A methionine followed by two glycines marks the loop at the centre of this binding site, on an HNH domain-containing protein from the Terrabacteria group. The binder was a 122-residue nanobody, numbered here sequentially along its chain.

Target: MGKAKKQIGTCALCLRENVETTVHHLIPKEMGGALLETANLCIPCHKQVHALYTNEELALRLHTVPLLEDDPQIKKYLVWIKKQPSSKLLKVKKSKERKKKR

Starting nanobody: QVQLQESGGGLVQAGGSLRLSCAAAGRTDSIDDVGWFRQAPGKEREFVGTMNWKSGYTYYADSVKGRFIISRDNAKNTVYLQMNSLKPEDTAVYYCAADAWDEDTGEDVDYWGQGTQVTVSS

Predicted structure:
């Protein structure tokens, strides 16, 4: 497994700034995409795209950023991720937050 | 780490066929993907088709689907581009490219051939 280059920038999918990004091959390497166009995605977005779709599905119908943005499941996720702070929080299971009363 | 050399270009009449070859040498076992690109005068380089080295899965540009076929000969480390039903707009310099893992740097590196001219006359 090759290491993705660590970079700080703007995620091409969720558009959050000052986040760690990795290179996403829009046509996955397993589908012949290693020489083809890429997008820089933050780590949560990159993981979410691959959690939702197979390499074949990505190559066939989700092989551009606009196509990813227009996908209903990715749209739902994007509404959520855009509300998250730009600090480099990975997706974690949230514990129930306790409110302190004054 | 990988050297690529194209051959087989030339002049062909519209409707004709031509087969390009790309000989790979060096650390060919490190190749992930191979592909063909082309560049016509005054235009940007565009992808033609790619192939995953291990699986043989191919992906083609819309403009060549059904007319161009990528194949490989594992025994010769050679990739082919069979070009059928050629049109004048297929005129370009054709480049072979490979993406390969470089164990010295820990990165994937793209290698390119010198290119071979294909001219399709009307």
């Amino acid at each position: 497994m090759g290491k993705a280059k660590k970079q700080i920038g703007t995620c091409a999918l969720c558009l959050r700034e000052n986040v760690e990004t990795t290179v996403h091959h829009l046509i996955p390497k397993e589908m012949g995409g290693a020489l083809l166009e890429t997008a820089n995605l933050c780590i949560p977005c990159h993981k979410q795209v691959h959690a939702l779709y197979t390499n074949e599905e990505l190559a066939l119908r989700l092989h551009t950023v606009p196509l990813l943005e227009d996908d209903p499941q990715i749209k739902k996720y994007l509404v959520w991720i855009k509300k998250q702070p730009s600090s480099k929080l990975l997706k974690v299971k949230k514990s129930k937050e306790r409110k302190k009363k004054r | 780490q990988v050297q690529l050399q194209e051959s087989g270009g030339g002049l062909v009449q519209a409707g004709g066929s031509l087969r390009l070859s790309c000989a790979a040498a060096g650390r060919t076992d490190s190749i992930d993907d191979v592909g063909w690109f082309r560049q016509a005068p005054g235009k940007e380089r565009e992808f033609v088709g790619t192939m995953n080295w291990k699986s043989g899965y191919t992906y083609y540009a819309d403009s060549v689907k059904g007319r161009f076929i990528i194949s490989r000969d594992n025994a010769k480390n050679t990739v082919y581009l069979q070009m059928n039903s050629l049109k004048p707009e297929d005129t370009a310099v054709y480049y072979c490219a490979a993406d390969a893992w470089d164990e010295d740097t820990g990165e994937d590196v793209d290698y390119w051939g010198q290119g071979t001219q294909v001219t399709v006359s009307s």

In the starting model, the nanobody's CDRs and framework surrounded the target loop from Ile27 to Leu36. Each mutant was built on the best design so far, the template, and compared with it. All structures and outcomes came from prediction, and none was measured in an experiment.

## Mutant 1: Asp99→Ser

Asp99, in CDR3, formed a salt bridge with the target's Lys29 and packed against its Ala34 and Leu35. With serine there, computed binding went up, and the mutant became the template. The packing survived while the salt bridge disappeared, suggesting that a charge beside these nonpolar residues had cost more than it returned.

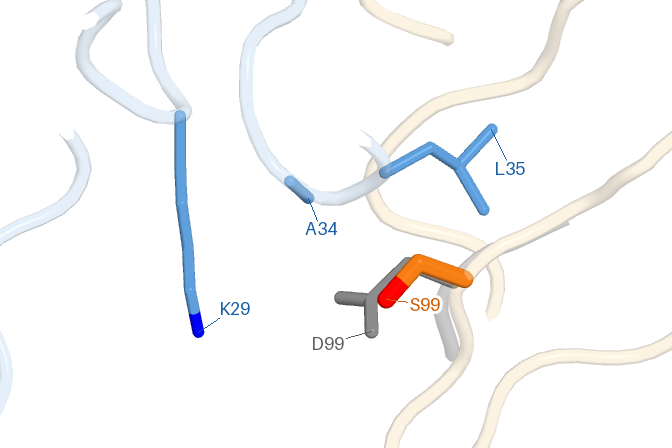
Asp99→Ser near the target's Lys29, Ala34 and Leu35, with the old side chain gray, the new one orange and target residues blue. Throughout, dashed lines are the polar contacts of just the one model drawn; a bond that most other predictions lack is treated as absent in the text.

## Mutant 2: Tyr57→Trp

Tyr57 of CDR2 lay against the target's Met31. Tryptophan was predicted to be harmless but no better, so the template stood. The larger ring kept that contact and also reached the target's Glu56, apparently without benefit.

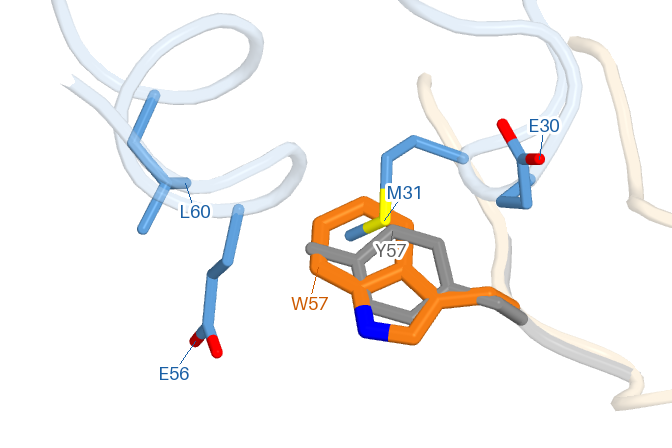
Tyr57→Trp with the target's Glu30, Met31, Glu56 and Leu60.

## Mutant 3: Tyr57→Leu

Leucine next replaced the same ring over the target's Met31. Computed binding fell sharply, and no reliable complex emerged. Methionine packs well against aromatic faces, which a shorter, branched side chain probably could not imitate.

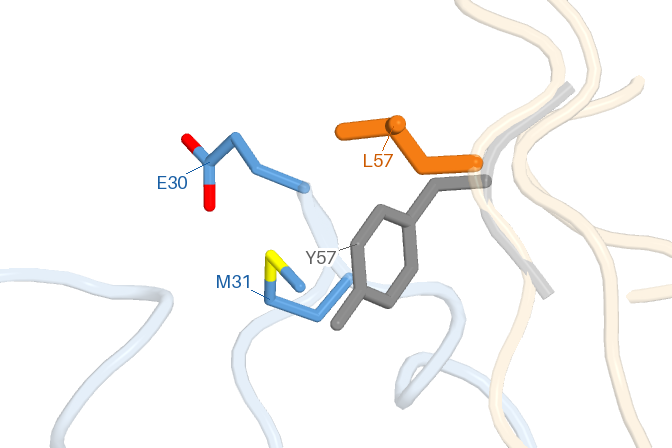
Tyr57→Leu beside the target's Glu30 and Met31.

## Mutant 4: Asn52→Lys

In CDR2, Asn52 hydrogen-bonded to the backbone of the target's Lys29 and touched its Glu30. Lysine was predicted to be very harmful, leaving the binding mode uncertain. Its long chain was presumably unable to reproduce the close bond of a short amide.

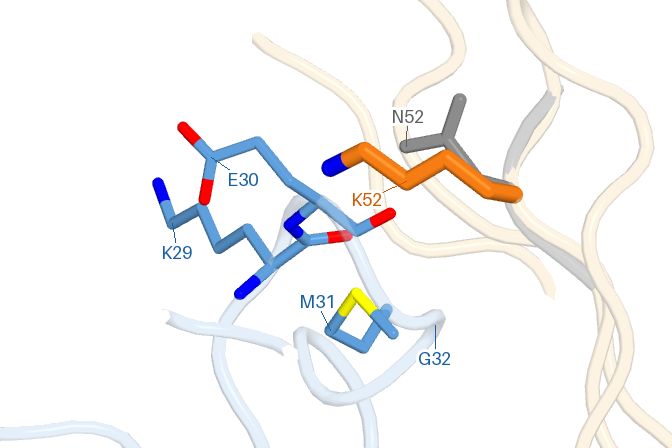
Asn52→Lys laid onto the template's pose, with target residues Lys29 to Gly32.

## Mutant 5: Asp110→Ile

The CDR3 residue Asp110 packed against the target's Leu35. Isoleucine was expected to hurt and was not kept. It still touched Leu35, which the binder's Thr50 now reached too, but the binder's Phe37 lost contact with the target's Leu36. The added hydrophobic bulk may have unsettled the fit around these leucines.

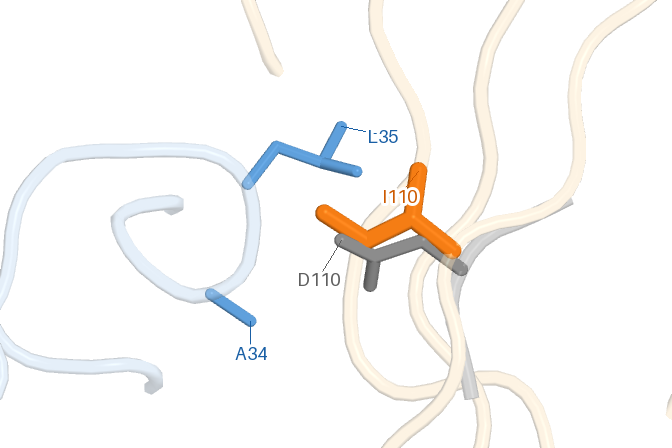
Asp110→Ile near the target's Ala34 and Leu35.

## Mutant 6: Asp32→Glu

The binder's Asp32, in CDR1, only grazed the target's Lys29 and Ala34. Lengthening it to glutamate left computed binding about level. A salt bridge to Lys29 formed, but perhaps added little because the binder's Asp108 already paired with that lysine.

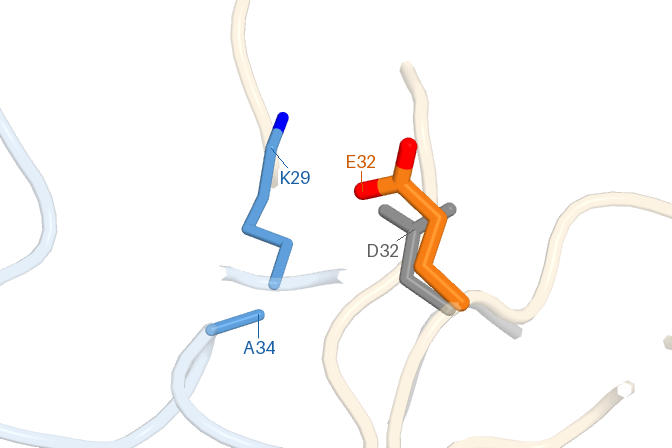
Asp32→Glu with the target's Lys29 and Ala34.

## Mutant 7: Ser55→Tyr

Ser55 of CDR2 made only marginal contact with the target's Glu30. Tyrosine was predicted to be neutral. Its ring settled against Glu30, although a charged side chain probably offered little nonpolar surface to bury.

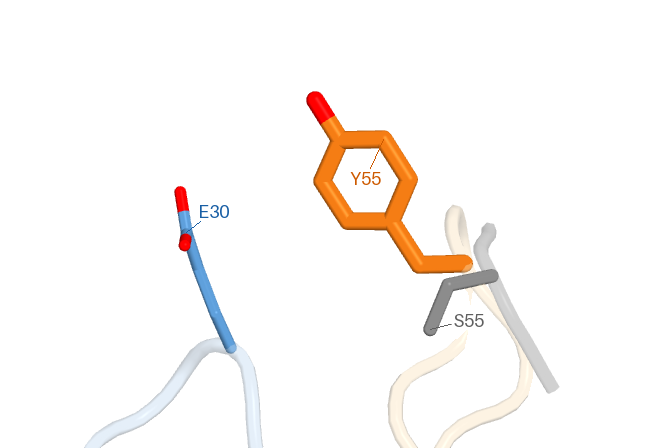
Ser55→Tyr beside the target's Glu30.

## Mutant 8: Asp108→Ser

Asp108, in CDR3, held a salt bridge to the target's Lys29. The substitution was predicted to be harmless, and the template was unchanged. Serine scarcely reached the lysine, so this charge pair appeared dispensable.

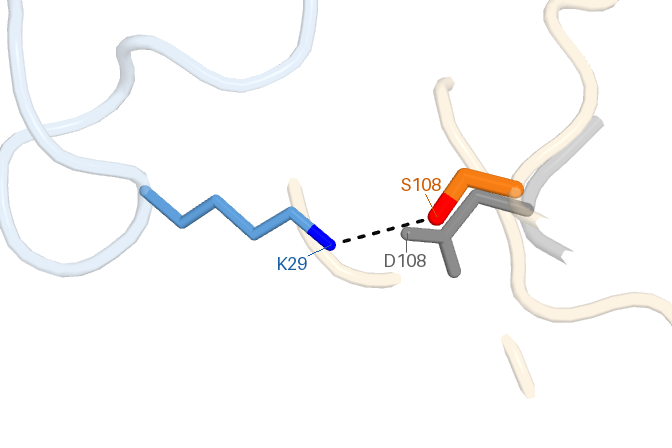
Asp108→Ser near the target's Lys29.

## Mutant 9: Asp33→Tyr

The binder's Asp33, in CDR1, packed against the target's Gly32 and Ala34 and hydrogen-bonded to the backbone of its Gly33 and Ala34. Tyrosine was expected to hurt severely. No convincing pose was found, plausibly because a bulky ring could not replace a small carboxylate accepting bonds from backbone NH groups.

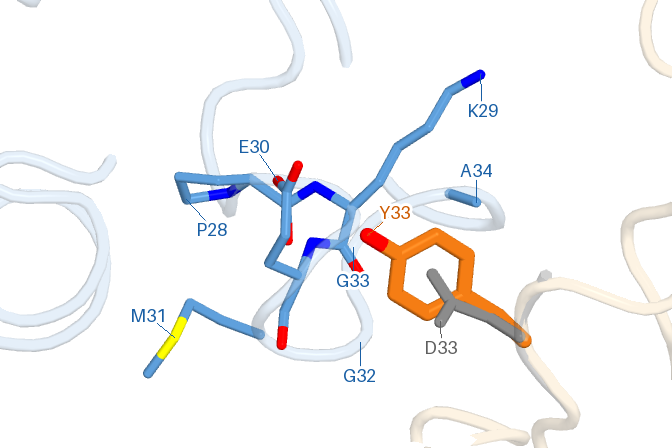
Asp33→Tyr laid onto the template's pose, with target residues Pro28 to Ala34.

## Mutant 10: Tyr59→Ile

The binder's Tyr59, in CDR2, rested on the target's Ile27 and Leu36. With isoleucine, computed binding hardly moved. Only the Ile27 contact remained, and the binder's Thr50 stopped packing on the target's Gly32, so the ring seemed inessential here.

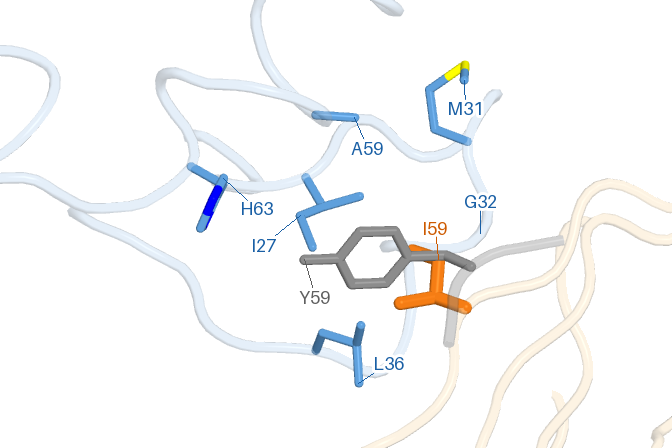
Tyr59→Ile among target residues including Ile27, Met31, Gly32 and Leu36.

## Mutant 11: Tyr59→Arg

Arginine was then placed where Tyr59 met the target's Ile27 and Leu36. It was expected neither to help nor to hurt. Arg59 touched the target's Ile27, Met31 and Gly32, and the binder's Asp32 gained a salt bridge to the target's Lys29. Meanwhile the binder's Phe37 and Thr50 lost packing on the target loop, which may have offset those gains.

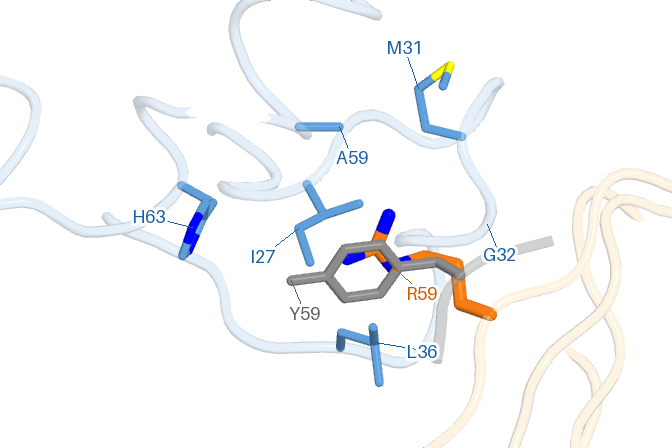
Tyr59→Arg with the target's Ile27, Met31, Gly32 and Leu36.

## Mutant 12: Asp33→Ile

Isoleucine replaced the binder aspartate that bonded to the backbone of the target's Gly33 and Ala34. Computed binding dropped steeply, and the nanobody could not be placed with confidence. A hydrocarbon side chain accepts no hydrogen bonds, the likely cause.

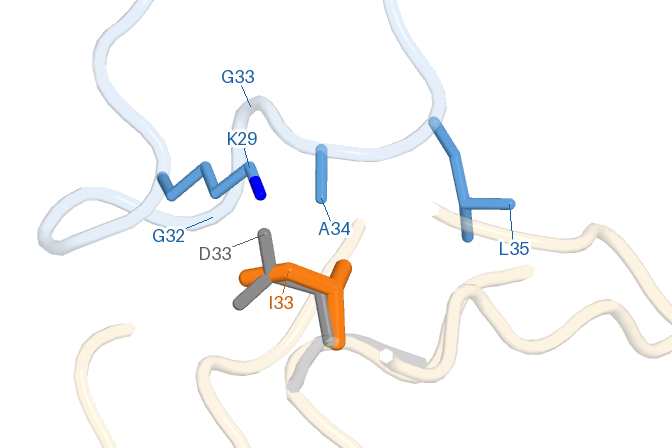
Asp33→Ile laid onto the template's pose, with the target's Lys29 and Gly32 to Leu35.

## Mutant 13: Asp33→Glu

Glutamate preserved the carboxylate that Asp33 presented to the target backbone, adding a methylene group. This was predicted to be highly harmful, with no dependable pose. Charge alone was evidently insufficient, and the extra length probably misplaced the carboxylate.

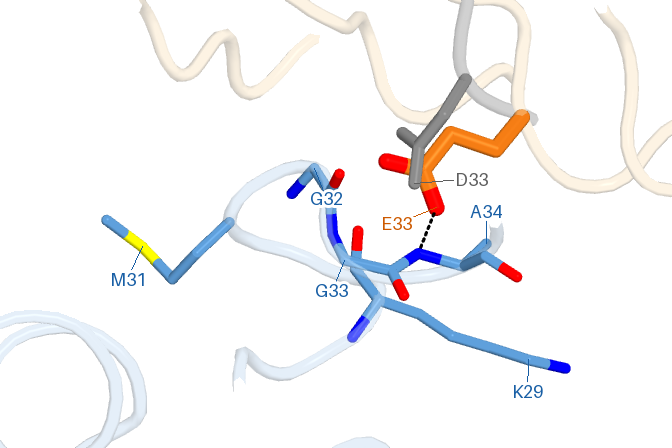
Asp33→Glu near the target's Lys29 and Met31 to Ala34.

## Mutant 14: Asp33→Val

Valine, close to aspartate in size, took its place against the target's Gly32 to Ala34 stretch. Computed binding went far down, and the complex was again ill-defined. Together, the substitutions here implied a need for both short reach and hydrogen-bond acceptors.

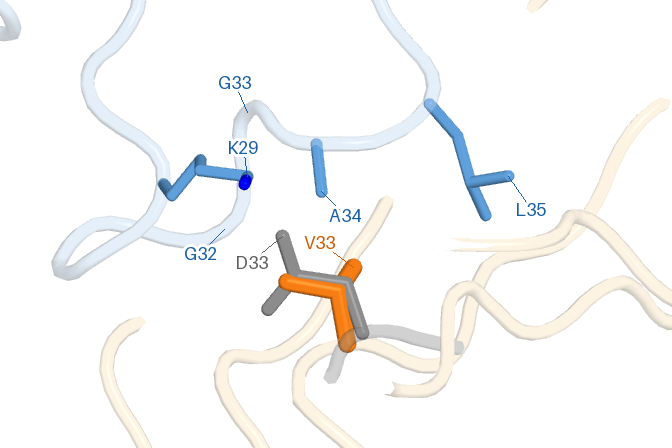
Asp33→Val with the target's Lys29 and Gly32 to Leu35.

## Mutant 15: Ser99→Gln

The template's Ser99 packed against the target's Ala34 and Leu35. Glutamine made no appreciable difference to computed binding, and serine stayed. Gln99 kept the packing and hydrogen-bonded to the target's Lys29 and Ala34 backbone, while the binder's Asp32 paired with Lys29. Being uncharged may have mattered more at position 99 than making extra bonds.

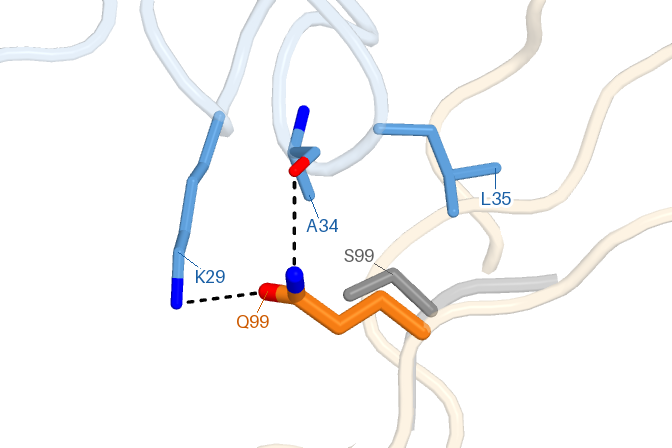
Ser99→Gln beside the target's Lys29, Ala34 and Leu35.

## Mutant 16: Tyr57→Arg

Here a long, charged side chain replaced the tyrosine covering the target's Met31. Arginine was expected to hurt badly, and it gave no trustworthy pose. Since only tryptophan had been tolerated in place of tyrosine, the position appeared to need an aromatic ring.

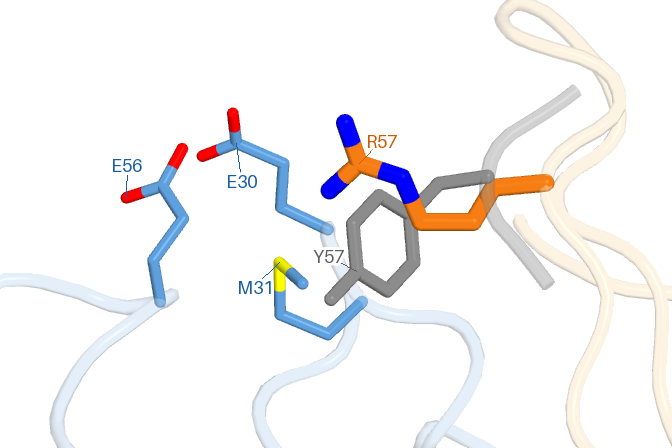
Tyr57→Arg with the target's Glu30, Met31 and Glu56.

## Mutant 17: Asn52→Gly

Glycine removed the side chain that bonded to the target's Lys29 backbone and touched its Glu30. The loss in computed binding was large, and the pose unresolved. As with lysine, the absence of a well-placed amide was the simplest explanation.

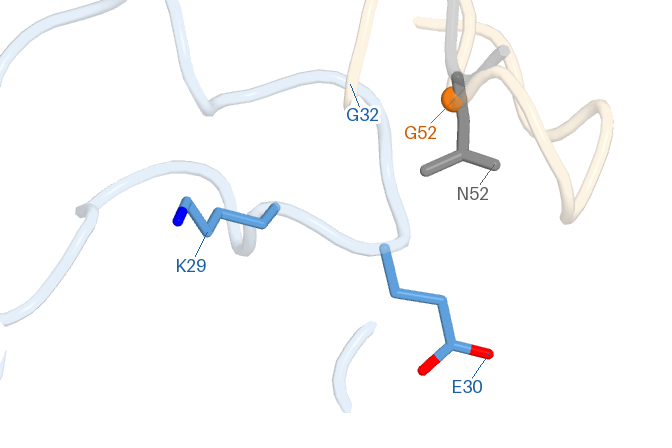
Asn52→Gly near the target's Lys29, Glu30 and Gly32.

## Mutant 18: Tyr59→Gln

Glutamine was substituted for the tyrosine lying on the target's Ile27 and Leu36. It was predicted to be helpful and was carried forward with Ser99. Gln59 retained both contacts, touched the target's Gly32 and hydrogen-bonded to its Met31 backbone. The binder's Ser55 also bonded to the target's Glu30 backbone, Thr50 traded packing on the target's Gly32 for Leu35, and Phe37 lost the target's Leu36. The bond to Met31, which tyrosine, isoleucine and arginine had not made, may explain the gain.

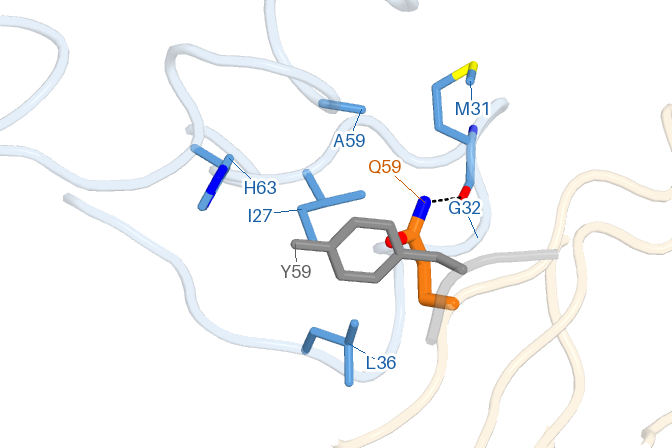
Tyr59→Gln among target residues including Ile27, Met31, Gly32 and Leu36.

## Mutant 19: Val34→Arg

The binder's Val34, in CDR1, just brushed the target's Leu35. Computed binding went up with arginine, which was retained. Arg34 itself remained marginal to the interface, so its own contacts did not explain the result. Elsewhere, the binder's Trp101 packed on the target's Lys3 and Ala4, its Gly106 formed a backbone-to-backbone hydrogen bond with the target's Lys5, and its Thr50 left the target's Leu36. Arginine may have acted indirectly by repositioning CDR3.

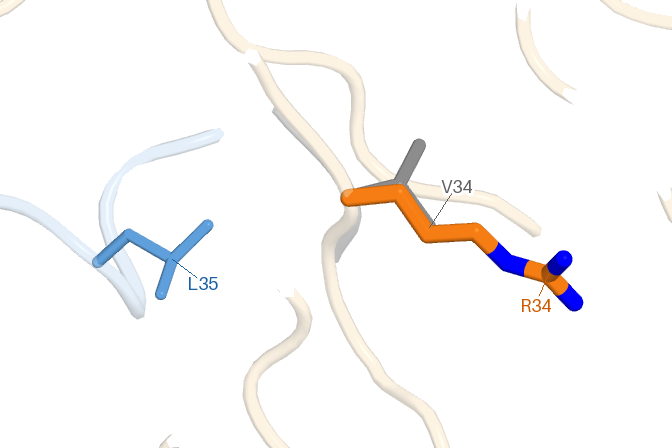
Val34→Arg near the target's Leu35.

## What the target asks of a binder

The best design combined Asp99→Ser + Tyr59→Gln + Val34→Arg. Its predicted binding was far better than that of the starting nanobody, although the modelled interface was only moderately confident.

Final nanobody: QVQLQESGGGLVQAGGSLRLSCAAAGRTDSIDDRGWFRQAPGKEREFVGTMNWKSGYTQYADSVKGRFIISRDNAKNTVYLQMNSLKPEDTAVYYCAASAWDEDTGEDVDYWGQGTQVTVSS

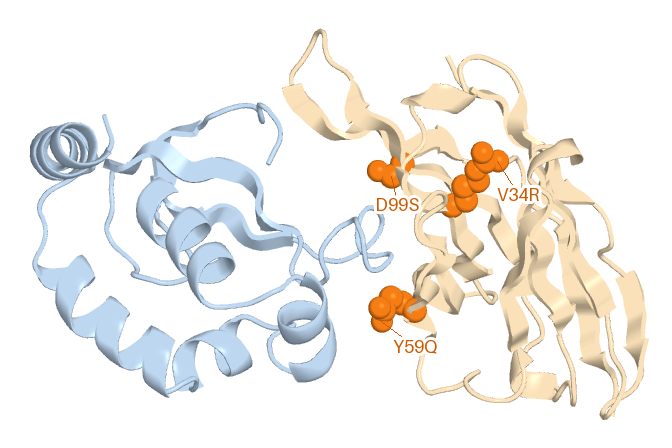
The final complex, with the target pale blue, the binder pale orange and the side chains that differ from the start as orange spheres.

The predictions favored a binder that hydrogen-bonded to the backbone of the target loop from Lys29 to Ala34, using aspartate at binder position 33, asparagine at 52 and glutamine at 59. They also favored an aromatic ring at binder position 57 over the target's Met31, an uncharged residue at 99, and arginine at 34, which coincided with CDR3 reaching the target's N-terminus. The binder's Phe37, Phe47, Thr50 and Ala97 covered the target's Leu35 and Leu36, but were never varied.

The changes to avoid, by these predictions, were replacing the binder's Asp33 or Asn52, removing the ring at 57, and placing isoleucine at 110. Salt bridges to the target's Lys29 and extra packing on its Glu30 offered little computed advantage.